Student: What surface does this minibinder cover on its target, a group I intron-associated PD-(D/E)XK endonuclease from Hyphomicrobiales?

The target sequence is: MSQYSLFDDDTPPKALRSTRNDVRTGDAAEALVLFKLLNWGFDAHDARRDLPYDIVVDVGDGRICRVQVKGRSNAKRSRWDYRATRGNWRSATGTYAYVDTDYDVSAFVALSLEKVIFVPGIYPTFRASTADFLRTDSEAQSWERALQVFKRKRLQ

The starting binder is: QEFPRSFSDYIEYLASLFDKDNEKFKEKARRFARRNMLDGDLSADEADFFLNEFVDYIIFLAKEQ

Predicted complex (target, then binder):
Amino acid sequence: MSQYSLFDDDTPPKALRSTRNDVRTGDAAEALVLFKLLNWGFDAHDARRDLPYDIVVDVGDGRICRVQVKGRSNAKRSRWDYRATRGNWRSATGTYAYVDTDYDVSAFVALSLEKVIFVPGIYPTFRASTADFLRTDSEAQSWERALQVFKRKRLQ
Amino acid sequence: QEFPRSFSDYIEYLASLFDKDNEKFKEKARRFARRNMLDGDLSADEADFFLNEFVDYIIFLAKEQ
């Protein structure tokens, strides 16, 4: 039993949370991802606002990993759903044999849990459970896996 | 009998199937991606692309040990 259950309803009033939830959710999610990457020792930075990605990570040897962040404040029935904008991926030839992408790694943030899952590449959707986010080490493991895929795919 | 408890655990489980039972690996990896990473509005070609991308990701992990 959690010692904090007595005060679970101490969240700020809704008016204090701002009526522009999507904007603040996005900013909070980006800040959380940046914090975790920096805390893990990576050279991470905010990207310019007009780019299709939110964070850039200098991974060494002149390569930059581009990360897009998708945030949700709360689960619905212990489910977390995210969607990629279709413009972030498209066929280079009008077929789907090859897909160009606007970023390298997706970061899915569960803000009320303060947790992140990283996935290499872009998929039309991502679905996870609260249990998926709460596993210890899952965040760093997911980042390491995504980064290794990026390093292999972006040889120049 | 136990189901993996997290995304990372399930990814490791899928990677472990690559050498042990390749047909089961393909089945489960594609099913997981279809259930959790795609939606129903994709064309057959779009769906195949993303399913193959996911399978390739897991194959990469399996080869990295």

Tutor: It covers strands, loops and helices where hydrophobic side chains lie among arginines. Every mutation is in the 65-residue binder, and every residue numbered above 65 is the target's. All structures and binding outcomes here come from computation, not measurement. Each mutant is compared with its parent, the best design so far.

Student: Would the S8N, D39V, F54Y mutant be predicted to bind less well than the starting design?

Tutor: Yes, far less well. Originally, S8 in helix 1 meets S138 and R145, loop residue D39 pairs with R83, and F54 in helix 3 rests against Y123. Valine cannot keep that salt bridge, but the mutant has no reliable placement, and no single mutation can be blamed.

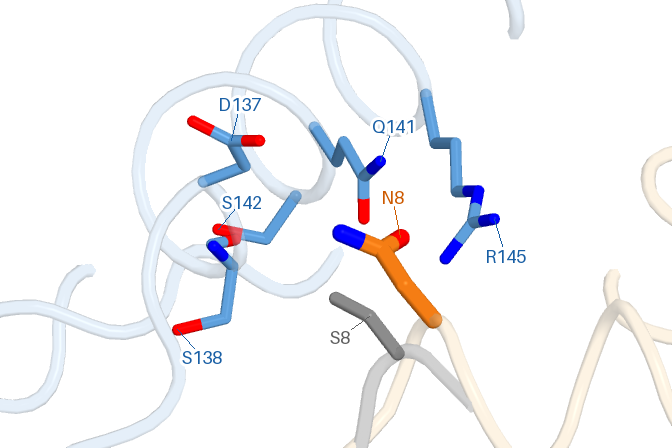
S8N overlaid on the earlier pose near S138 and R145, with the old side chain gray, the new orange and target residues blue. The close-ups each come from a single predicted structure, whose polar contacts are dashed; only those that persist from model to model count as bonds in the text.

Student: Is E53Q deleterious to predicted binding?

Tutor: Yes, deleterious. E53 in helix 3 lies against Y123 and forms a salt bridge with K153. Glutamine keeps the size but drops the charge, which may be why the model cannot dock it confidently.

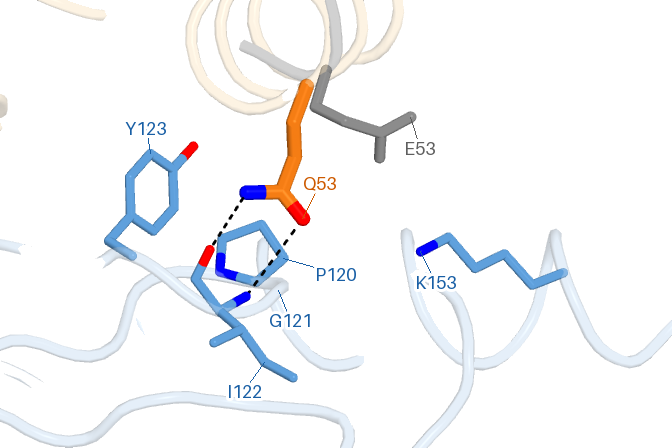
E53Q with Y123 and K153.

Student: What consequence does S8F have in the model?

Tutor: Predicted binding becomes stronger. The pose shifts, and phenylalanine spans I117, D132, R135 and S138, its backbone bonding to D132 instead of R145. Binder E12 switches from R145 to R135. The ring probably covers surface that serine leaves bare. This becomes the parent.

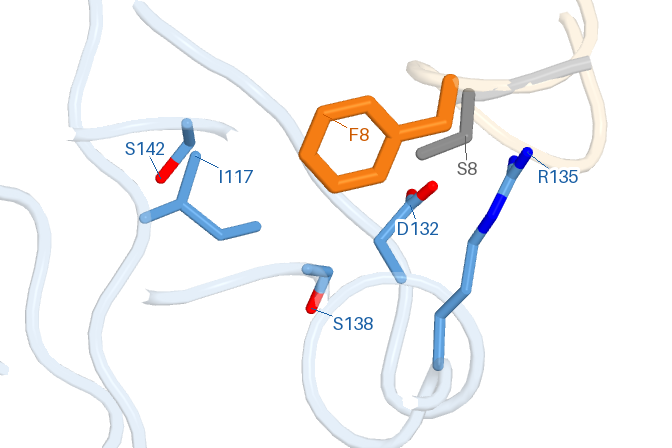
S8F near I117, D132, R135 and S138, with the old binder overlaid on the new pose.

Student: How would you categorise F8A with F54W and L61I?

Tutor: Affinity-reducing, by prediction. Alanine gives up the ring's contacts, the pose shifts, and the backbone at position 8 returns to R145. In helix 3, W54 still meets Y123 but loses its backbone hydrogen bond, while I61 keeps R145. Losing F8 is a plausible cause, though not isolated.

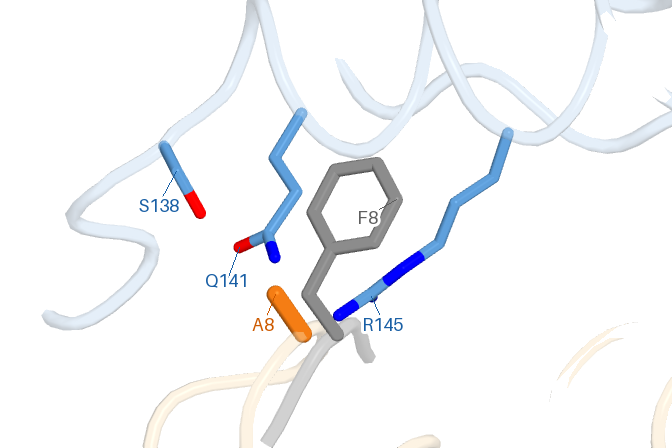
F8A near S138, Q141 and R145, with the old binder overlaid on the new pose.

Student: Does F7Y do anything at all?

Tutor: Yes, it strengthens predicted binding and is carried forward. Either ring at this helix 1 position leans on F126, with a backbone hydrogen bond to D132. Binder Y57 gains contact with V149, but nothing shows what the added hydroxyl contributes.

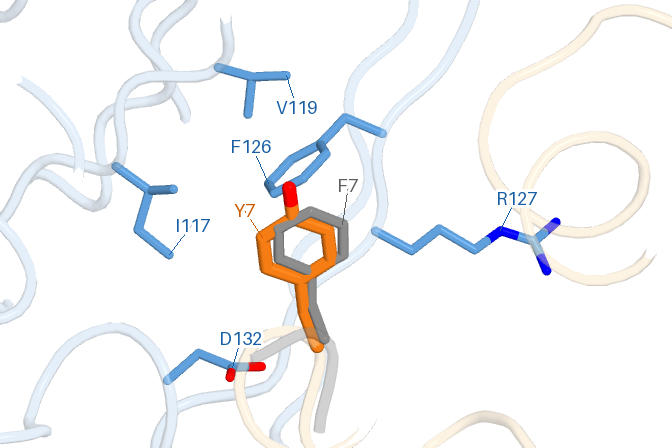
F7Y with F126 and D132.

Student: Would D45P with L61M be expected to bind less well than the parent?

Tutor: Yes, much less well. Position 45 makes no lasting target contact either way, and M61 meets R145 as leucine does. Yet binder F54 loses Y123, and E64 loses its salt bridge to R145. Proline may distort helix 3, though methionine could contribute.

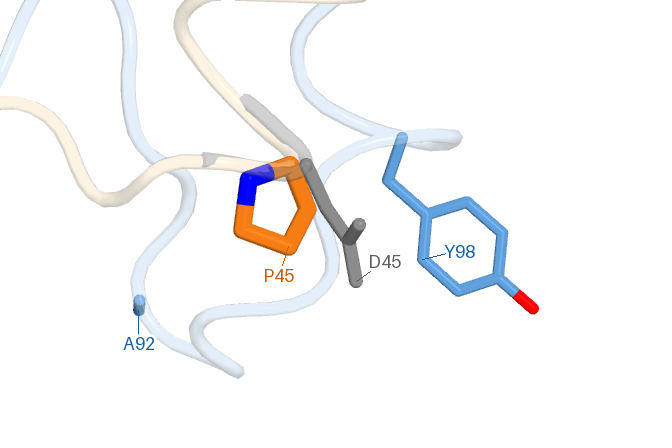
D45P with A92 and Y98.

Student: Is combining D19K, K24E and D41K deleterious?

Tutor: No, it is predicted to be neutral, so the parent stays. These positions, in helix 1, helix 2 and the loop, have no persistent target contact before or after, which probably explains why reversing their charges is tolerated.

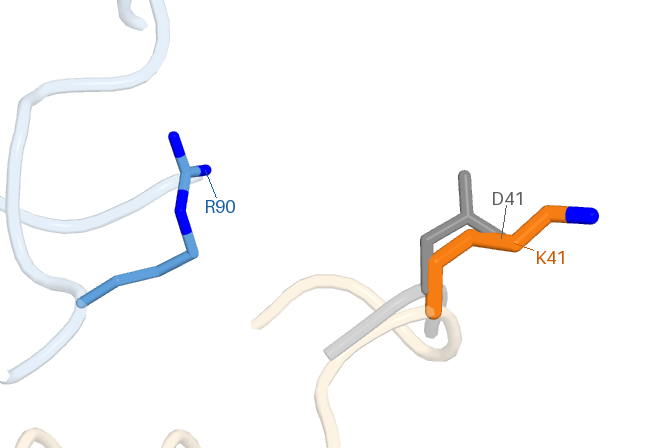
D41K with R90.

Student: What follows from F49Y with F50Y?

Tutor: Binding is predicted to strengthen, and both are kept. In helix 3, position 49 goes from no regular contact to grazing V99. F50 lies against W89, I122, Y123 and P124, whereas Y50 retains only I122. Hydroxyls may suit this partly polar edge, but the contacts don't explain the gain.

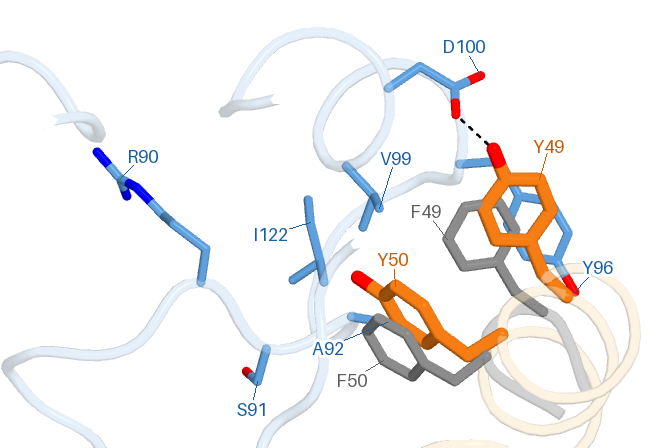
F49Y and F50Y with V99, D100 and I122.

Student: Which category fits D41T with D45T?

Tutor: Affinity-neutral in the model, so neither is kept. In this parent, loop residue D41 forms a salt bridge with R86 and D45 brushes Y96; the threonines keep neither contact. Binder Y50 gains Y123 and P124, perhaps compensating.

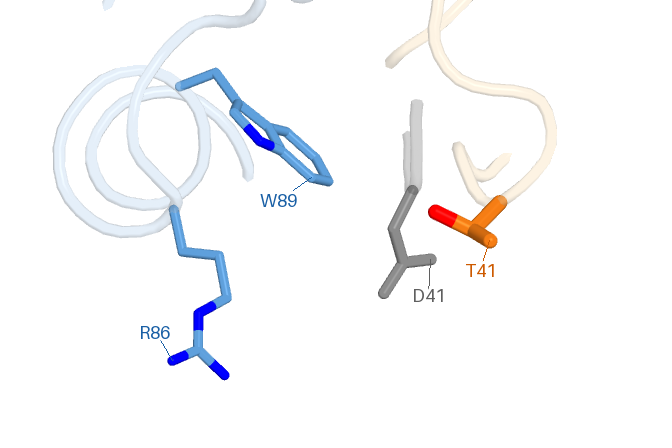
D41T with R86 and W89.

Student: Does Y57S make any difference?

Tutor: Yes, it greatly weakens predicted binding. Y57 reaches from helix 3 to P120, R145 and V149, while serine reaches only V149. The pose shifts and binder F8 loses its backbone bond to D132. The large ring apparently helps seat the whole binder.

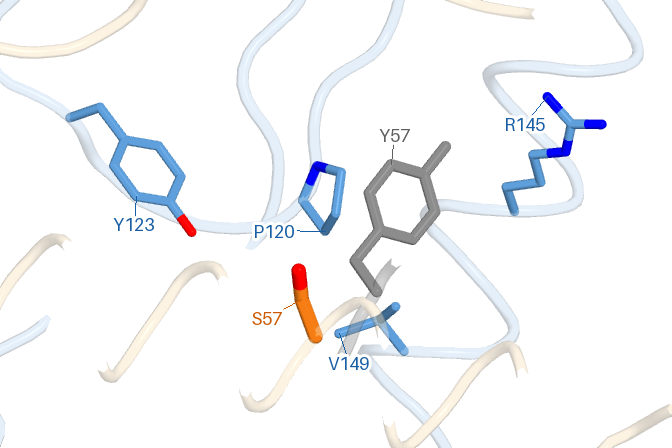
Y57S with P120, R145 and V149.

Student: Would the D9E, L42Y, F54Q mutant be predicted to bind less well?

Tutor: Yes, less well. In helix 1, the longer E9 loses aspartate's salt bridge to R135. Loop residue Y42 keeps P124, and Q54 keeps Y123 while bonding to the I122 backbone. Binder M37 loses its hold on Y123 and T125, which its neighbours take up. The blame cannot be divided.

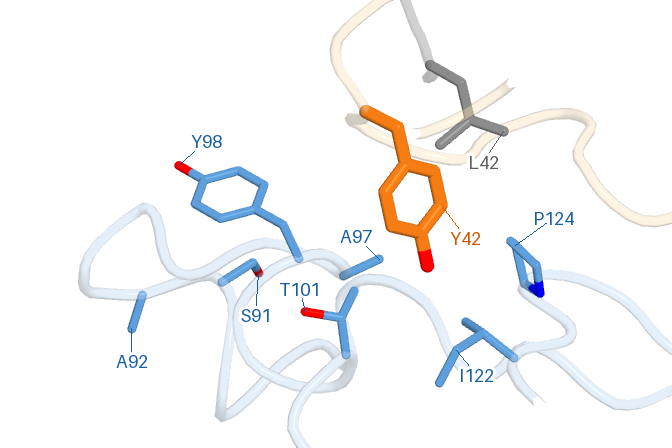
L42Y with I122 and P124.

Student: Is E46F deleterious?

Tutor: Yes, strongly so in the prediction. E46 in helix 3 only skims G94 and Y96, while phenylalanine presses against T95 and Y96. Binder D39 trades R83 for R86. Bulk or lost charge may disturb this region; added contact is not necessarily a gain.

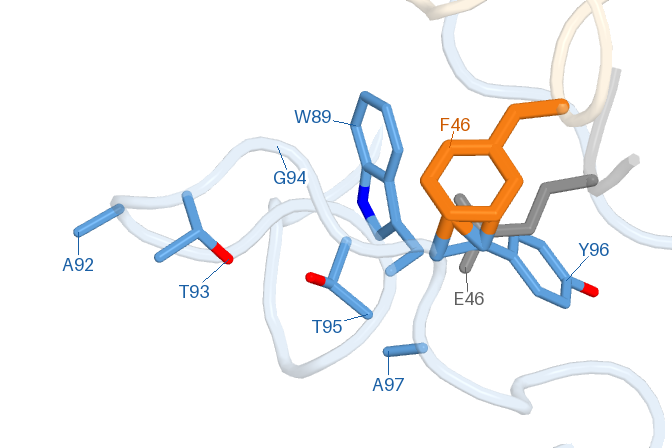
E46F with G94, T95 and Y96.

Student: What consequence does Y7R have?

Tutor: Predicted binding becomes much weaker. Y7 rests on F126 and A128, and with arginine no dependable pose emerges. A flexible, charged chain probably substitutes poorly for a ring on this hydrophobic patch.

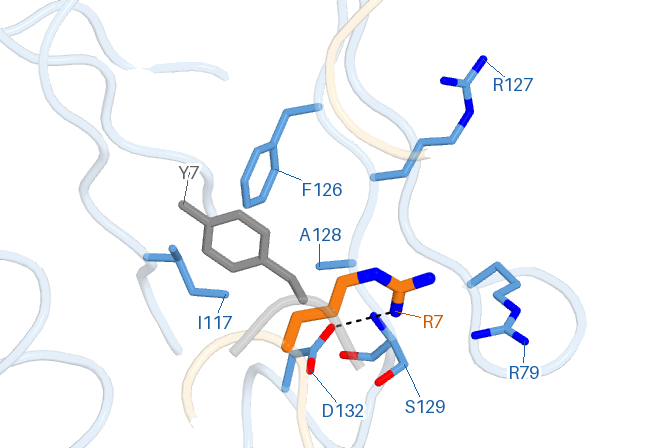
Y7R with F126, A128 and D132.

Student: How would you categorise S6D, E12D and R31E together?

Tutor: Affinity-enhancing, by prediction, and all are carried forward. Loop residue 6 moves its hydrogen bond from D132 to S129, despite like charge near D132. D12 in helix 1 keeps R135 and adds R145. Position 31 in helix 2 stays clear of the target, while binder N36 gains contact with R127. Extra negative charge may suit this arginine-rich surface, but no mutation is isolated.

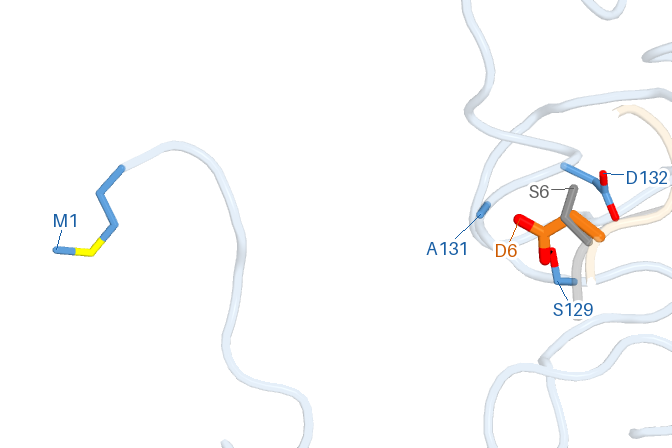
S6D with S129 and D132.

Student: Does E53N do anything to binding?

Tutor: Yes, it weakens predicted binding sharply. Both side chains touch Y123, and binder N36 loses a hydrogen bond to the R127 backbone. As with glutamine, lost charge is a suspect, although this parent shows no K153 salt bridge.

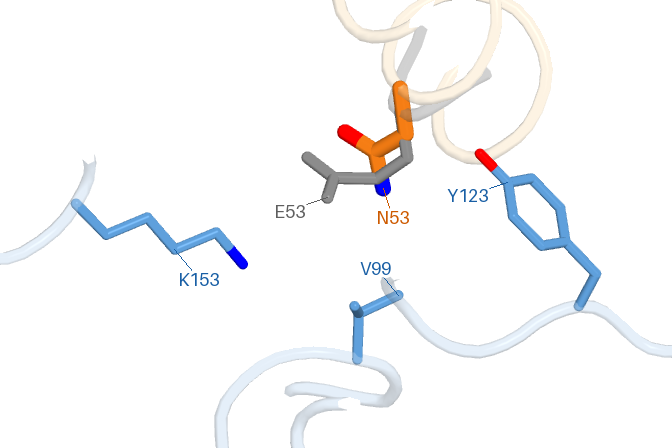
E53N with Y123 and K153.

Student: Would Y49P be expected to bind less well than the parent?

Tutor: Yes, less well. In this parent, Y49 lies along Y98, V99 and D100 and hydrogen-bonds to the D100 backbone. Proline loses all of that and may strain helix 3, where E53 also lets go of Y123.

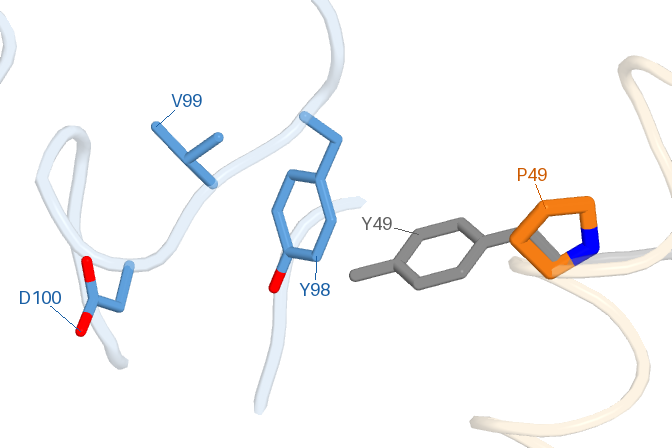
Y49P with Y98, V99 and D100.

Student: Is D9E with N36H and D45S deleterious?

Tutor: Yes, severely, according to the model. E9 again loses the R135 salt bridge. H36 in helix 2 keeps its hydrogen bonds to R127 but not the packing, and S45 loses a faint touch on Y98. Binder F8 also disengages from D132. D9E is suspect, but never appears alone.

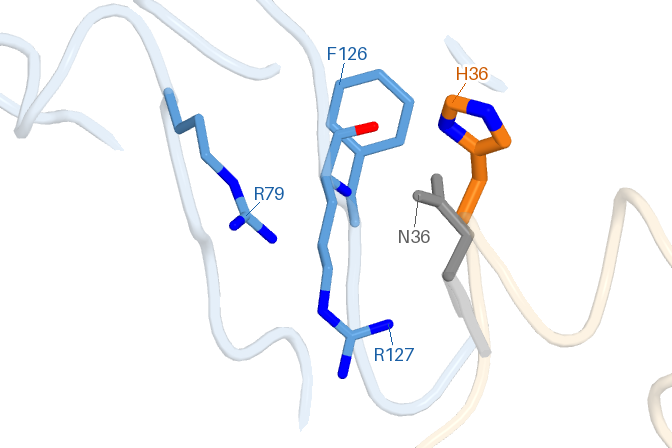
N36H with F126 and R127.

Student: What is the effect of I11V?

Tutor: Predicted binding becomes weaker. Either residue in helix 1 only grazes R145, but binder N36 loses packing with R127, and Y50 with I122. The smaller side chain may loosen the binder's own core; the direct contacts offer no explanation.

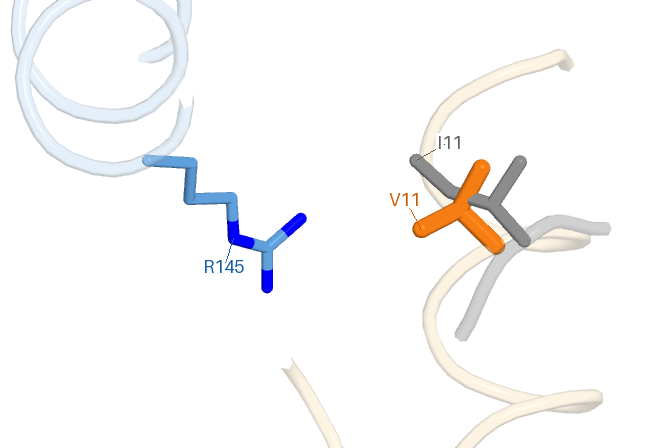
I11V with R145.

Student: Which design comes out best overall?

Tutor: The one carrying S6D, F7Y, S8F, E12D, R31E, F49Y and F50Y. It is predicted to bind far better than the start, with a confidently modelled interface.

Its sequence is: QEFPRDYFDYIDYLASLFDKDNEKFKEKAREFARRNMLDGDLSADEADYYLNEFVDYIIFLAKEQ

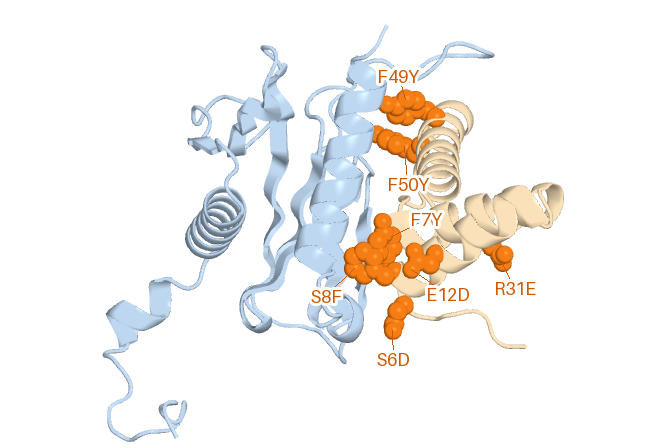
The final complex, with the target pale blue, the binder pale orange and side chains that differ from the start as orange spheres.

Student: What does this target want from a binder?

Tutor: The predictions favor aromatic anchors: tyrosine at 7 against F126, phenylalanine at 8 across I117 and R135, and tyrosine at 57 against P120 and V149. Tyrosines at 49 and 50, favored as a pair, combine packing with hydrogen bonds to D100.

The modelled interface also uses aspartates at 9, 12 and 39 to pair with R135, R145 and R83. Binder residues 35 to 38 bond through their backbone to T125 and R127, while F54, F60 and L61 cover Y123 and the target helix bearing R145 and V149.

The predictions favor keeping I11, E46 and E53, and avoiding arginine at 7, small side chains at 8 and 57, and proline in helix 3. Positions 19, 24 and 41 appear more forgiving.